A binder for this site on a bacterial HIT domain-containing protein faced a mixed chemical problem. The surface interleaved hydrophobic side chains with charges, hydroxyls and stretches of loop backbone. Covering the greasy parts could displace water favorably, but any polar group buried along the way needed a new hydrogen-bonding partner.

Target sequence: MNKPCLICERVTLSKNGQNPYFIHEFEHSIFVIGDHQFHRGYSLILLKQHIRELHELPPGIQSALFQEVMLAGKALVNAFNPWKMNYACYGNDEPHIHWHLFPRYESDPDRKANPWHHVSEFKHHLITSQTAQNLAHKVTEHLSLLITR

Starting binder, a 67-residue miniprotein: SKAAEAMRLWLQLQEQMNADAKANGIDPDKQEVSLESLKDYLSPKSKELLKQLEEVTGGGPEFLIII

Backbone model:
């Protein structure tokens, strides 16, 4: 029996138009601005279904999900002009499949370390819902250009 | 459920943080607003909601909320 998780709740809020962090609904995933912005433009791709492992997905969905992640990444590159993108799929705290998308900048402290090197500082960069909506709108504008071409 | 409670607390905190910003002349449409930019202006209610949220979620690297 499935127990709702934080990602399930966020997916439900997104589909109901009640998630201030929402950017876009893809076929298999929800694209959202991250709650903290230590890495400006930090975003996530949330699988709509509560499935724990990438390799449990049918191969066609594995491919489609990865393309959604890549399109999201391109929108972030166009919106924020980072030095590099970092992409990660872990799930030790929340096993529901989700991807982290971290824009990285040459000015980042400890630029060559993984994105969680400064994890103790992330809570100080939790943003308001209005800031999230403004960032999400920026990303949506760039994503719309990619989808329409 | 703990996920539903965490979500309710987060949404309440977000509304209260917006109110705290407004009460102190901080306009989210003119700057990006975070806990760091509000740290000296957080109301007691925002502080209590943040404490409750951390307790319900347990904290962790992927915590940060609604992730």
């Amino acid at each position: 029996m499935n127990k709702p998780c934080l990602i399930c709740e966020r997916v439900t809020l997104s589909k109901n138009g009640q998630n201030p962090y929402f950017i876009h609904e893809f076929e298999h995933s929800i694209f959202v601005i991250g709650d903290h912005q230590f890495h400006r433009g930090y975003s996530l791709i949330l699988l709509k279904q509560h499935i724990r492992e990438l390799h449990e997905l049918p191969p066609g969905i594995q491919s489609a999900l990865f393309q959604e992640v890549m399109l999201a990444g391109k929108a972030l590159v166009n919106a924020f002009n980072p030095w590099k993108m970092n992409y990660a799929c872990y799930g030790n705290d929340e096993p529901h499949i989700h991807w982290h998308l971290f824009p990285r900048y040459e000015s980042d402290p400890d630029r060559k370390a993984n994105p969680w090197h400064h994890v103790s500082e992330f809570k100080h960069h939790l943003i308001t819902s209005q800031t999230a909506q403004n960032l999400a709108h920026k990303v949506t504008e760039h994503l719309s250009l990619l989808i329409t071409r | 459920s703990k996920a539903a409670e965490a979500m309710r607390l987060w949404l309440q905190l977000q509304e209260q943080m917006n109110a705290d910003a407004k009460a102190n002349g901080i306009d989210p449409d003119k700057q990006e607003v975070s806990l760091e930019s509000l740290k000296d202006y957080l109301s007691p209610k925002s502080k209590e909601l943040l404490k409750q949220l951390e307790e319900v979620t347990g904290g962790g690297p992927e915590f940060l909320i609604i992730i």

All structures and outcomes here came from computation, and none was measured in an experiment. Each step altered the baseline, meaning the best design up to that point, and was compared with it. Changes always refer to binder residues.

Step 1 made the change p.Glu54Ala in the binder's second helix, where the glutamate had no lasting contact with the target. The modelled interaction stayed about the same, and the baseline was kept. Alanine made no steady contact either, as expected of a position outside the interface.

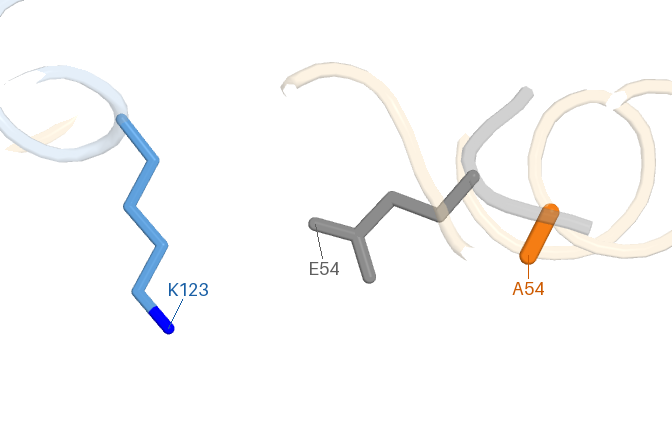
The change p.Glu54Ala near target Lys123, with the old side chain in gray, the new one in orange and the target in blue. Each close-up shows one of several predicted models, with close polar atoms joined by dashes; a bond that most other predictions lack is treated as absent in the text.

In step 2, p.Asp29Leu replaced a loop aspartate that hydrogen-bonded to target Asn134. The variant was predicted to bind more weakly and was set aside. No reliable placement emerged for the leucine, so contacts could not explain the loss. A bulky hydrophobic group may have been poorly suited to this polar spot.

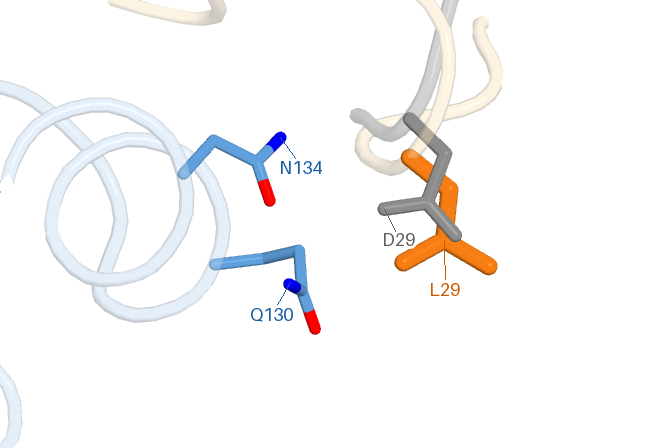
The change p.Asp29Leu with target Gln130 and Asn134.

Step 3 combined three loop changes, p.Val33Glu, p.Leu35Asp and p.Pro61Tyr. Val33 and Leu35 had paired their backbones with target Thr128 and Leu126, respectively, and packed against those residues, while Pro61 had no steady partner. The modelled interaction got weaker, so the baseline stood. None of the new residues held a contact, and the binder shifted on the target. Two carboxylates, costly to strip of water, plausibly disrupted the backbone pairing, although no change was tested alone.

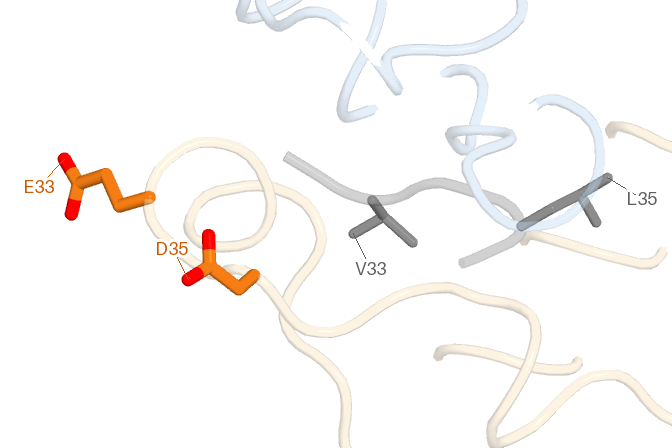
The changes p.Val33Glu and p.Leu35Asp, with the old binder laid onto the new pose and no target residue near enough to draw.

Step 4 introduced p.Val33Thr alone. Besides pairing with and packing against target Thr128, the valine had made a backbone hydrogen bond to target Thr131. This design was predicted to bind much more tightly and became the baseline. Threonine retained those contacts and added side-chain hydrogen bonds to both target threonines. It has nearly the shape of valine, with a hydroxyl in place of one methyl, so it probably satisfied polar neighbors without disturbing the fit.

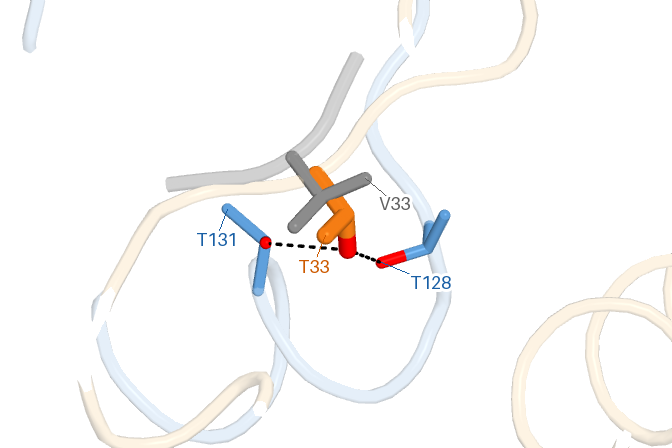
The change p.Val33Thr with target Thr128 and Thr131.

Step 5 brought together p.Trp10Met, p.Glu62Arg and p.Ile65Phe. In the baseline, Trp10 of the first helix hydrogen-bonded to target Tyr21. In the binder's C-terminal tail, Glu62 formed a salt bridge with target Lys123, and Ile65 lay against target His36, Phe122 and Lys123. Predicted binding weakened, and the set was dropped. Phenylalanine kept the same partners, but methionine only packed against target Leu126, and arginine merely grazed target Asp93. Losing the indole hydrogen bond, the salt bridge or both could have been responsible.

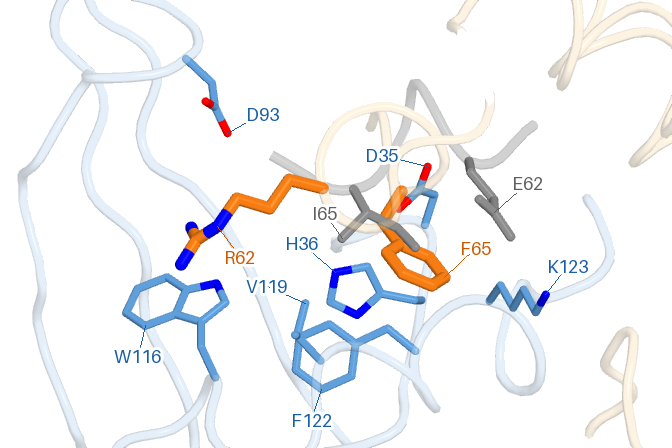
The changes p.Ile65Phe and p.Glu62Arg among target residues including His36, Asp93, Phe122 and Lys123.

Step 6 applied p.Asn18Asp, p.Leu64Phe and p.Ile67Gln. Asn18, in the first helix, had hydrogen-bonded to target Ser129. In the tail, Leu64 had touched target Asp35 and Leu126, while Ile67 made backbone bonds to target Asn92 and Asp93 and rested on Trp116. The modelled interaction got much stronger, and all three changes were carried forward.

Asp18 hydrogen-bonded to target Thr128 and the backbone of Gln130. Carboxylates often cap exposed backbone NH groups at the start of a helix, which is where these target residues lay. Phe64 found target Leu6, while Gln67 packed against target Tyr90 and Trp116 and bonded through its backbone to Gly91, Asp93 and His98. The gain could not be divided among the three.

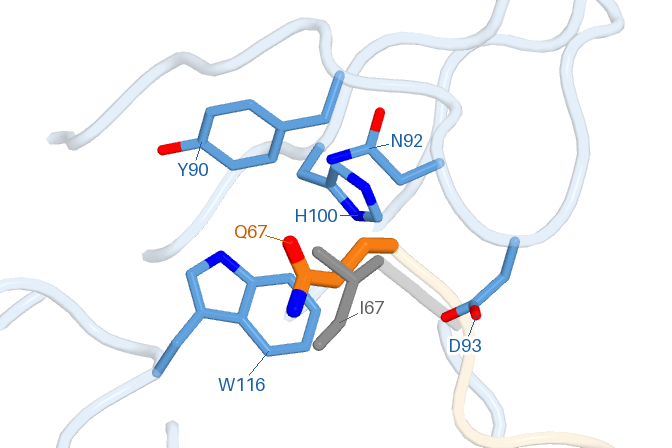
The change p.Ile67Gln with target Tyr90, Asn92, Asp93, His100 and Trp116.

Step 7 tested p.Ala3Glu near the start of the first helix, where alanine touched target Cys5. Predicted binding was essentially unchanged, and the baseline remained. Glutamate reached target Leu6 as well but formed no salt bridge or hydrogen bond, suggesting that this edge position had spare room and little to offer a charge.

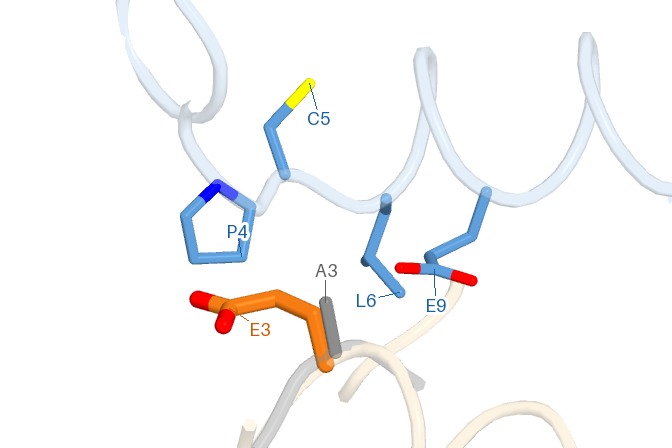
The change p.Ala3Glu with target Pro4, Cys5, Leu6 and Glu9.

In step 8, p.Gln14Val replaced a first-helix glutamine that hydrogen-bonded to target Tyr21 and the backbone of Ile127, and packed against Thr128 and Ser129. The design was predicted to bind more tightly and took over as the baseline. Valine kept the packing, a backbone-to-backbone bond formed with target Ser129, and binder Trp10 picked up a bond to target Tyr21. A compact side chain may have let the helix settle better, outweighing the glutamine's hydrogen bonds.

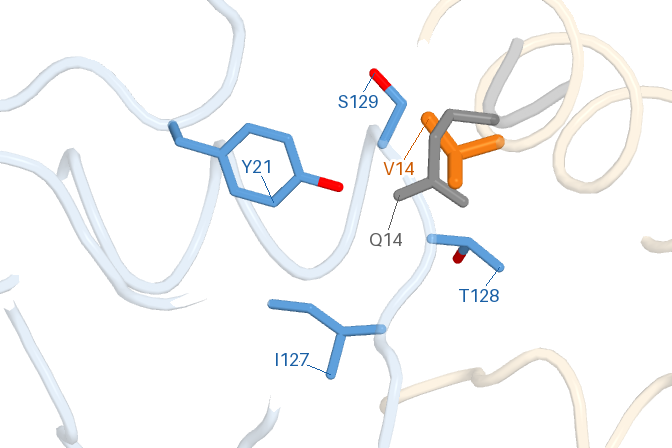
The change p.Gln14Val with target Tyr21, Ile127, Thr128 and Ser129.

Step 9 made p.Ser34Thr in the loop, where serine only brushed target His124, Leu126, Ile127 and Thr128. The modelled interaction held about level, so serine stayed. Threonine packed against target His125, Leu126 and Ile127, but this extra contact apparently contributed little.

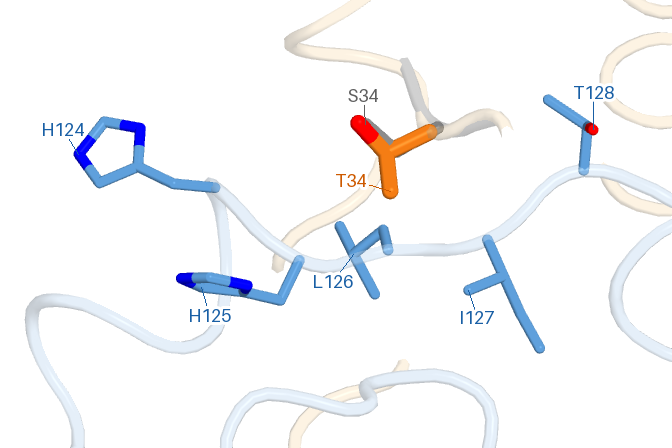
The change p.Ser34Thr beside target His124 through Thr128.

Step 10 put an aromatic ring in place of the same lightly touching serine, with p.Ser34Tyr. No clear difference in predicted binding followed, and the baseline was retained. Tyrosine lay against target His125 and Ile127, while binder Thr33 lost its side-chain hydrogen bonds and binder Asp29 lost its bond to target Asn134. New packing may have offset those losses.

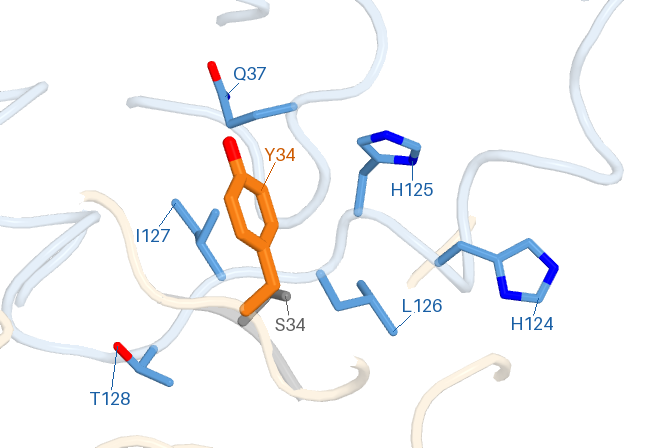
The change p.Ser34Tyr with target Gln37 and His124 through Thr128.

Step 11 joined p.Leu11Tyr, p.Leu35Asp and p.Glu36Ser. Leu11, in the first helix, had nestled against target Leu13, Pro20 and Tyr21. In the loop, Leu35 paired its backbone with target Leu126, and Glu36 hydrogen-bonded to target His124. The variant was predicted to bind far more weakly and was discarded. Tyrosine kept the leucine's partners and added a bond to target Asn19, but both new loop residues lost steady contact. As in step 3, aspartate at position 35 accompanied a loss of backbone pairing, making the loop the likelier source of trouble.

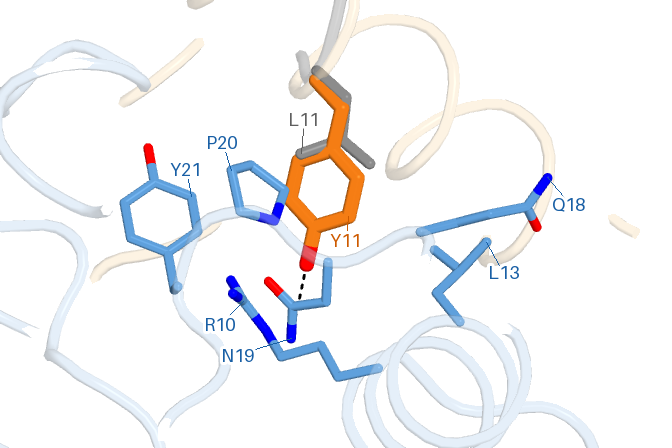
The change p.Leu11Tyr with target residues including Leu13, Asn19, Pro20 and Tyr21.

With p.Ser34Val, step 12 returned to the serine that skimmed the target loop around Leu126. The modelled interaction was neither clearly stronger nor weaker, leaving the baseline in place. Valine packed against target His125, Leu126 and Ile127, while binder Thr33 traded its side-chain bonds for packing. Position 34 thus appeared tolerant, and the threonine's hydrogen bonds were probably not the whole explanation for step 4.

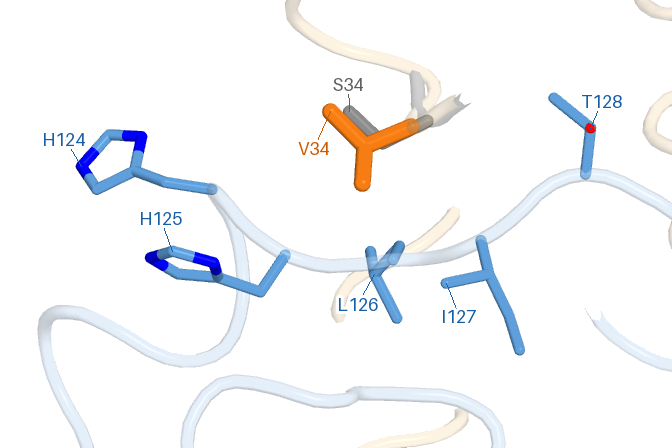
The change p.Ser34Val beside target His124 through Thr128.

Step 13 comprised p.Met7Tyr, p.Glu32Gln and p.Glu62Met. Met7, in the first helix, had packed against target Leu6, Arg10 and Leu13, while Glu32 and Glu62 formed salt bridges with target Arg40 and Lys123, respectively. Predicted binding fell sharply, and none of the changes was kept. Both neutral replacements retained packing but lost their bridges. Tyrosine left target Leu6 and reached Glu9 and Asn19. Removing two charge pairs was a plausible cause, though the rigid ring could also have contributed.

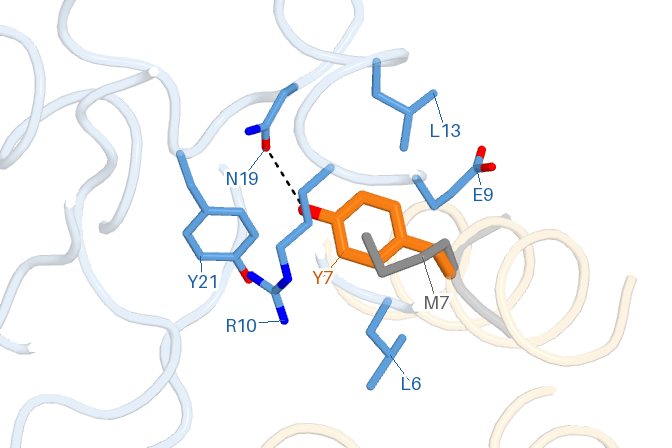
The change p.Met7Tyr with target residues including Leu6, Glu9, Arg10, Leu13 and Asn19.

Step 14 examined p.Val14Arg, where valine packed against target Thr128 and Ser129 and shared a backbone bond with the latter. The modelled interaction got weaker, so valine remained. Arginine formed a salt bridge with target Asp35 and hydrogen bonds to Tyr21 and the Ile127 backbone, but it also came close to the like charge of target Arg10. The Ser129 bond disappeared, as did the bond from binder Trp10 to target Tyr21. Like glutamine, a long polar residue seemed to cost more here than its bonds repaid.

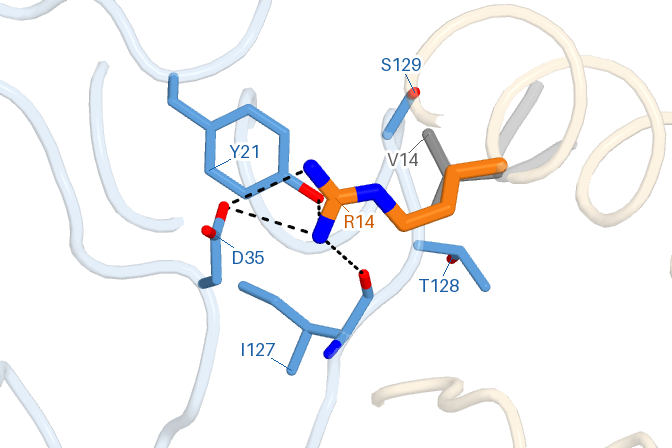
The change p.Val14Arg with target Tyr21, Asp35, Ile127, Thr128 and Ser129.

In step 15, p.Asp29Ala removed the loop carboxylate that bonded to target Asn134. The variant was predicted to bind about as tightly as the baseline, which was kept. Alanine made only glancing contact with target Gln130 and Asn134. The hydrogen bond therefore looked dispensable, and the loss in step 2 more likely reflected something about leucine itself, such as its bulk.

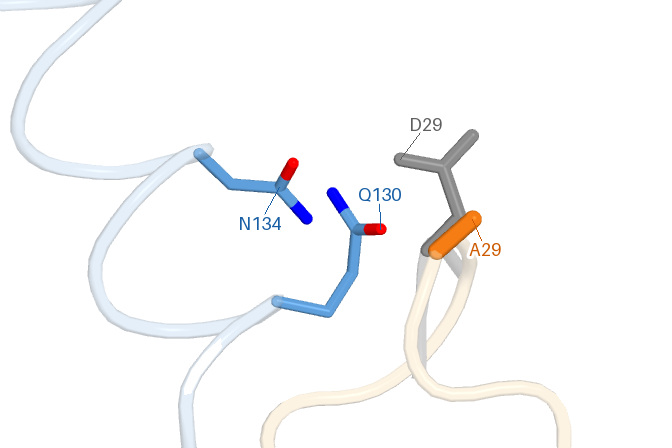
The change p.Asp29Ala with target Gln130 and Asn134.

Step 16 grouped p.Leu11Gln, p.Glu36Gln and p.Phe63Trp. Leu11 had covered target Leu13, Pro20 and Tyr21, Glu36 had bonded to target His124, and Phe63 in the tail had rested on target Leu6. A much weaker modelled interaction resulted, and the baseline stood. Tryptophan still touched Leu6, and Gln36 held His124 through packing and a backbone bond. Gln11, however, exchanged all its packing for one bond to the backbone of target Gln18. Uncovering that hydrophobic patch may have been the main cost.

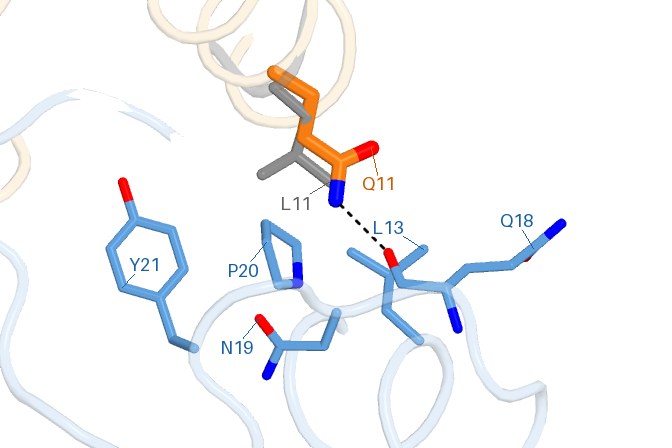
The change p.Leu11Gln with target Leu13, Gln18, Asn19, Pro20 and Tyr21.

Step 17 altered the first helix with p.Ala4Glu, p.Met7Asn and p.Asp18Trp. Ala4 had touched target Glu9, Met7 had spanned target Leu6, Arg10 and Leu13, and Asp18 had bonded to target Thr128 and Gln130. The design was predicted to bind much more weakly and was not adopted. Glu4 placed a negative charge beside Glu9, Asn7 bonded to Arg10 but packed only against Leu13, and Trp18 touched Gln130 without hydrogen bonding. Repulsion, reduced packing and lost bonds could each have played a part.

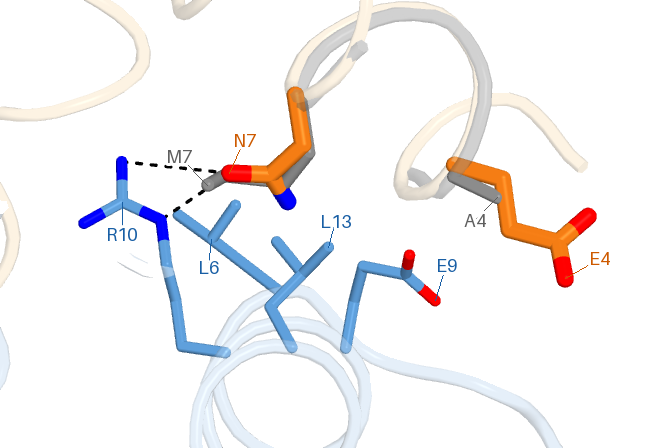
The changes p.Met7Asn and p.Ala4Glu with target Leu6, Glu9, Arg10 and Leu13.

Step 18 consisted of p.Ser1His, p.Asp18Glu and p.Glu36Asp. The N-terminal serine had scarcely reached target Glu9, Asp18 had bonded to target Thr128 and Gln130, and Glu36 to target His124. The modelled interaction weakened greatly, so the baseline was unchanged. Histidine touched target Pro4 and Asp36 preserved the His124 bond, but Glu18 lost both hydrogen bonds. One extra methylene may have carried the carboxylate past its partners, although that change was not isolated.

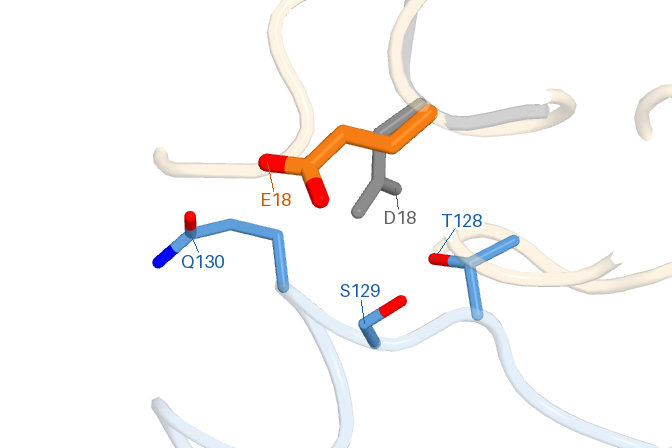
The change p.Asp18Glu with target Thr128, Ser129 and Gln130.

Step 19 combined p.Val14Gln, p.Glu62Phe and p.Ile66Gly. Val14 had sat against target Thr128 and Ser129, Glu62 had bridged to target Lys123, and Ile66 had packed against target Ile7, Asp93 and Glu94. Predicted binding was far weaker, and the changes were not kept. Glutamine bonded to target Tyr21 but lacked the Ser129 backbone bond, phenylalanine moved to target Leu6, and glycine made only a backbone bond to target Trp116. Reversing step 8 probably contributed, alongside the tail's lost salt bridge and packing.

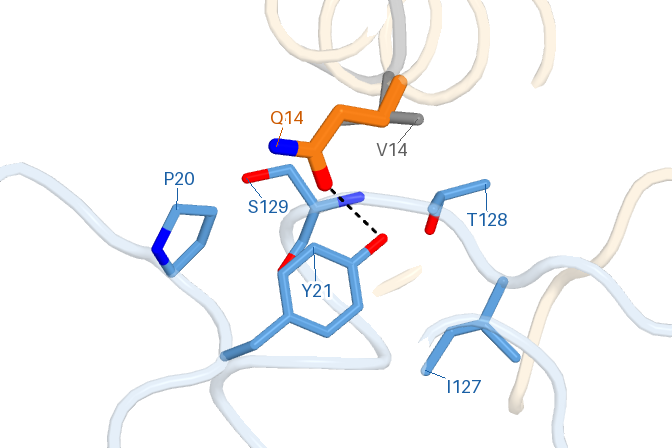
The change p.Val14Gln with target Pro20, Tyr21, Ile127, Thr128 and Ser129.

The best design overall was the baseline established in step 8, carrying p.Gln14Val, p.Asn18Asp, p.Val33Thr, p.Leu64Phe and p.Ile67Gln. It was predicted to bind much more tightly than the starting binder, with a confidently modelled interface.

Final sequence: SKAAEAMRLWLQLVEQMDADAKANGIDPDKQETSLESLKDYLSPKSKELLKQLEEVTGGGPEFFIIQ

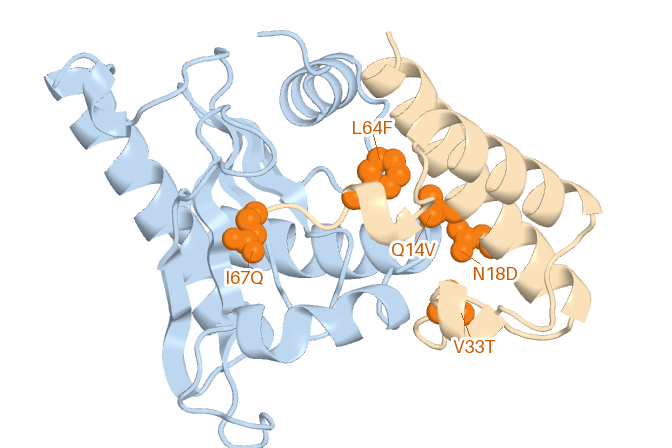
The whole final complex, with the target in pale blue, the binder in pale orange and the side chains that differ from the start as orange spheres.

Taken together, the predictions favored a close fit to the target's stretch from Leu126 to Thr131. The clearest preferences, each from a single change, were a small hydroxyl-bearing threonine at binder position 33 and a compact valine at 14. Evidence from combined changes pointed to a short aspartate at 18 and a leucine at 35, whose backbone paired with target Leu126.

With the same caution about combined changes, the predictions favored hydrophobic Met7 and Leu11 over the target's Leu6, Leu13 and Pro20 surface, and Trp10 as a hydrogen-bond donor to target Tyr21 and Asp35. Glutamates at binder positions 32 and 62 complemented target Arg40 and Lys123, and Glu36 met target His124. The preferred tail offered hydrophobic side chains from 63 to 66 and ended in a glutamine against target Tyr90 and Trp116.

Binder positions 3, 34 and 54 tolerated the replacements tried, and 29 accepted alanine. The predictions argued against leucine at 29 and long polar residues at 14. Less directly, they disfavored aspartate at 35, larger residues at 18, polar replacements for Met7 or Leu11, an acid facing target Glu9, and removal of the salt bridges.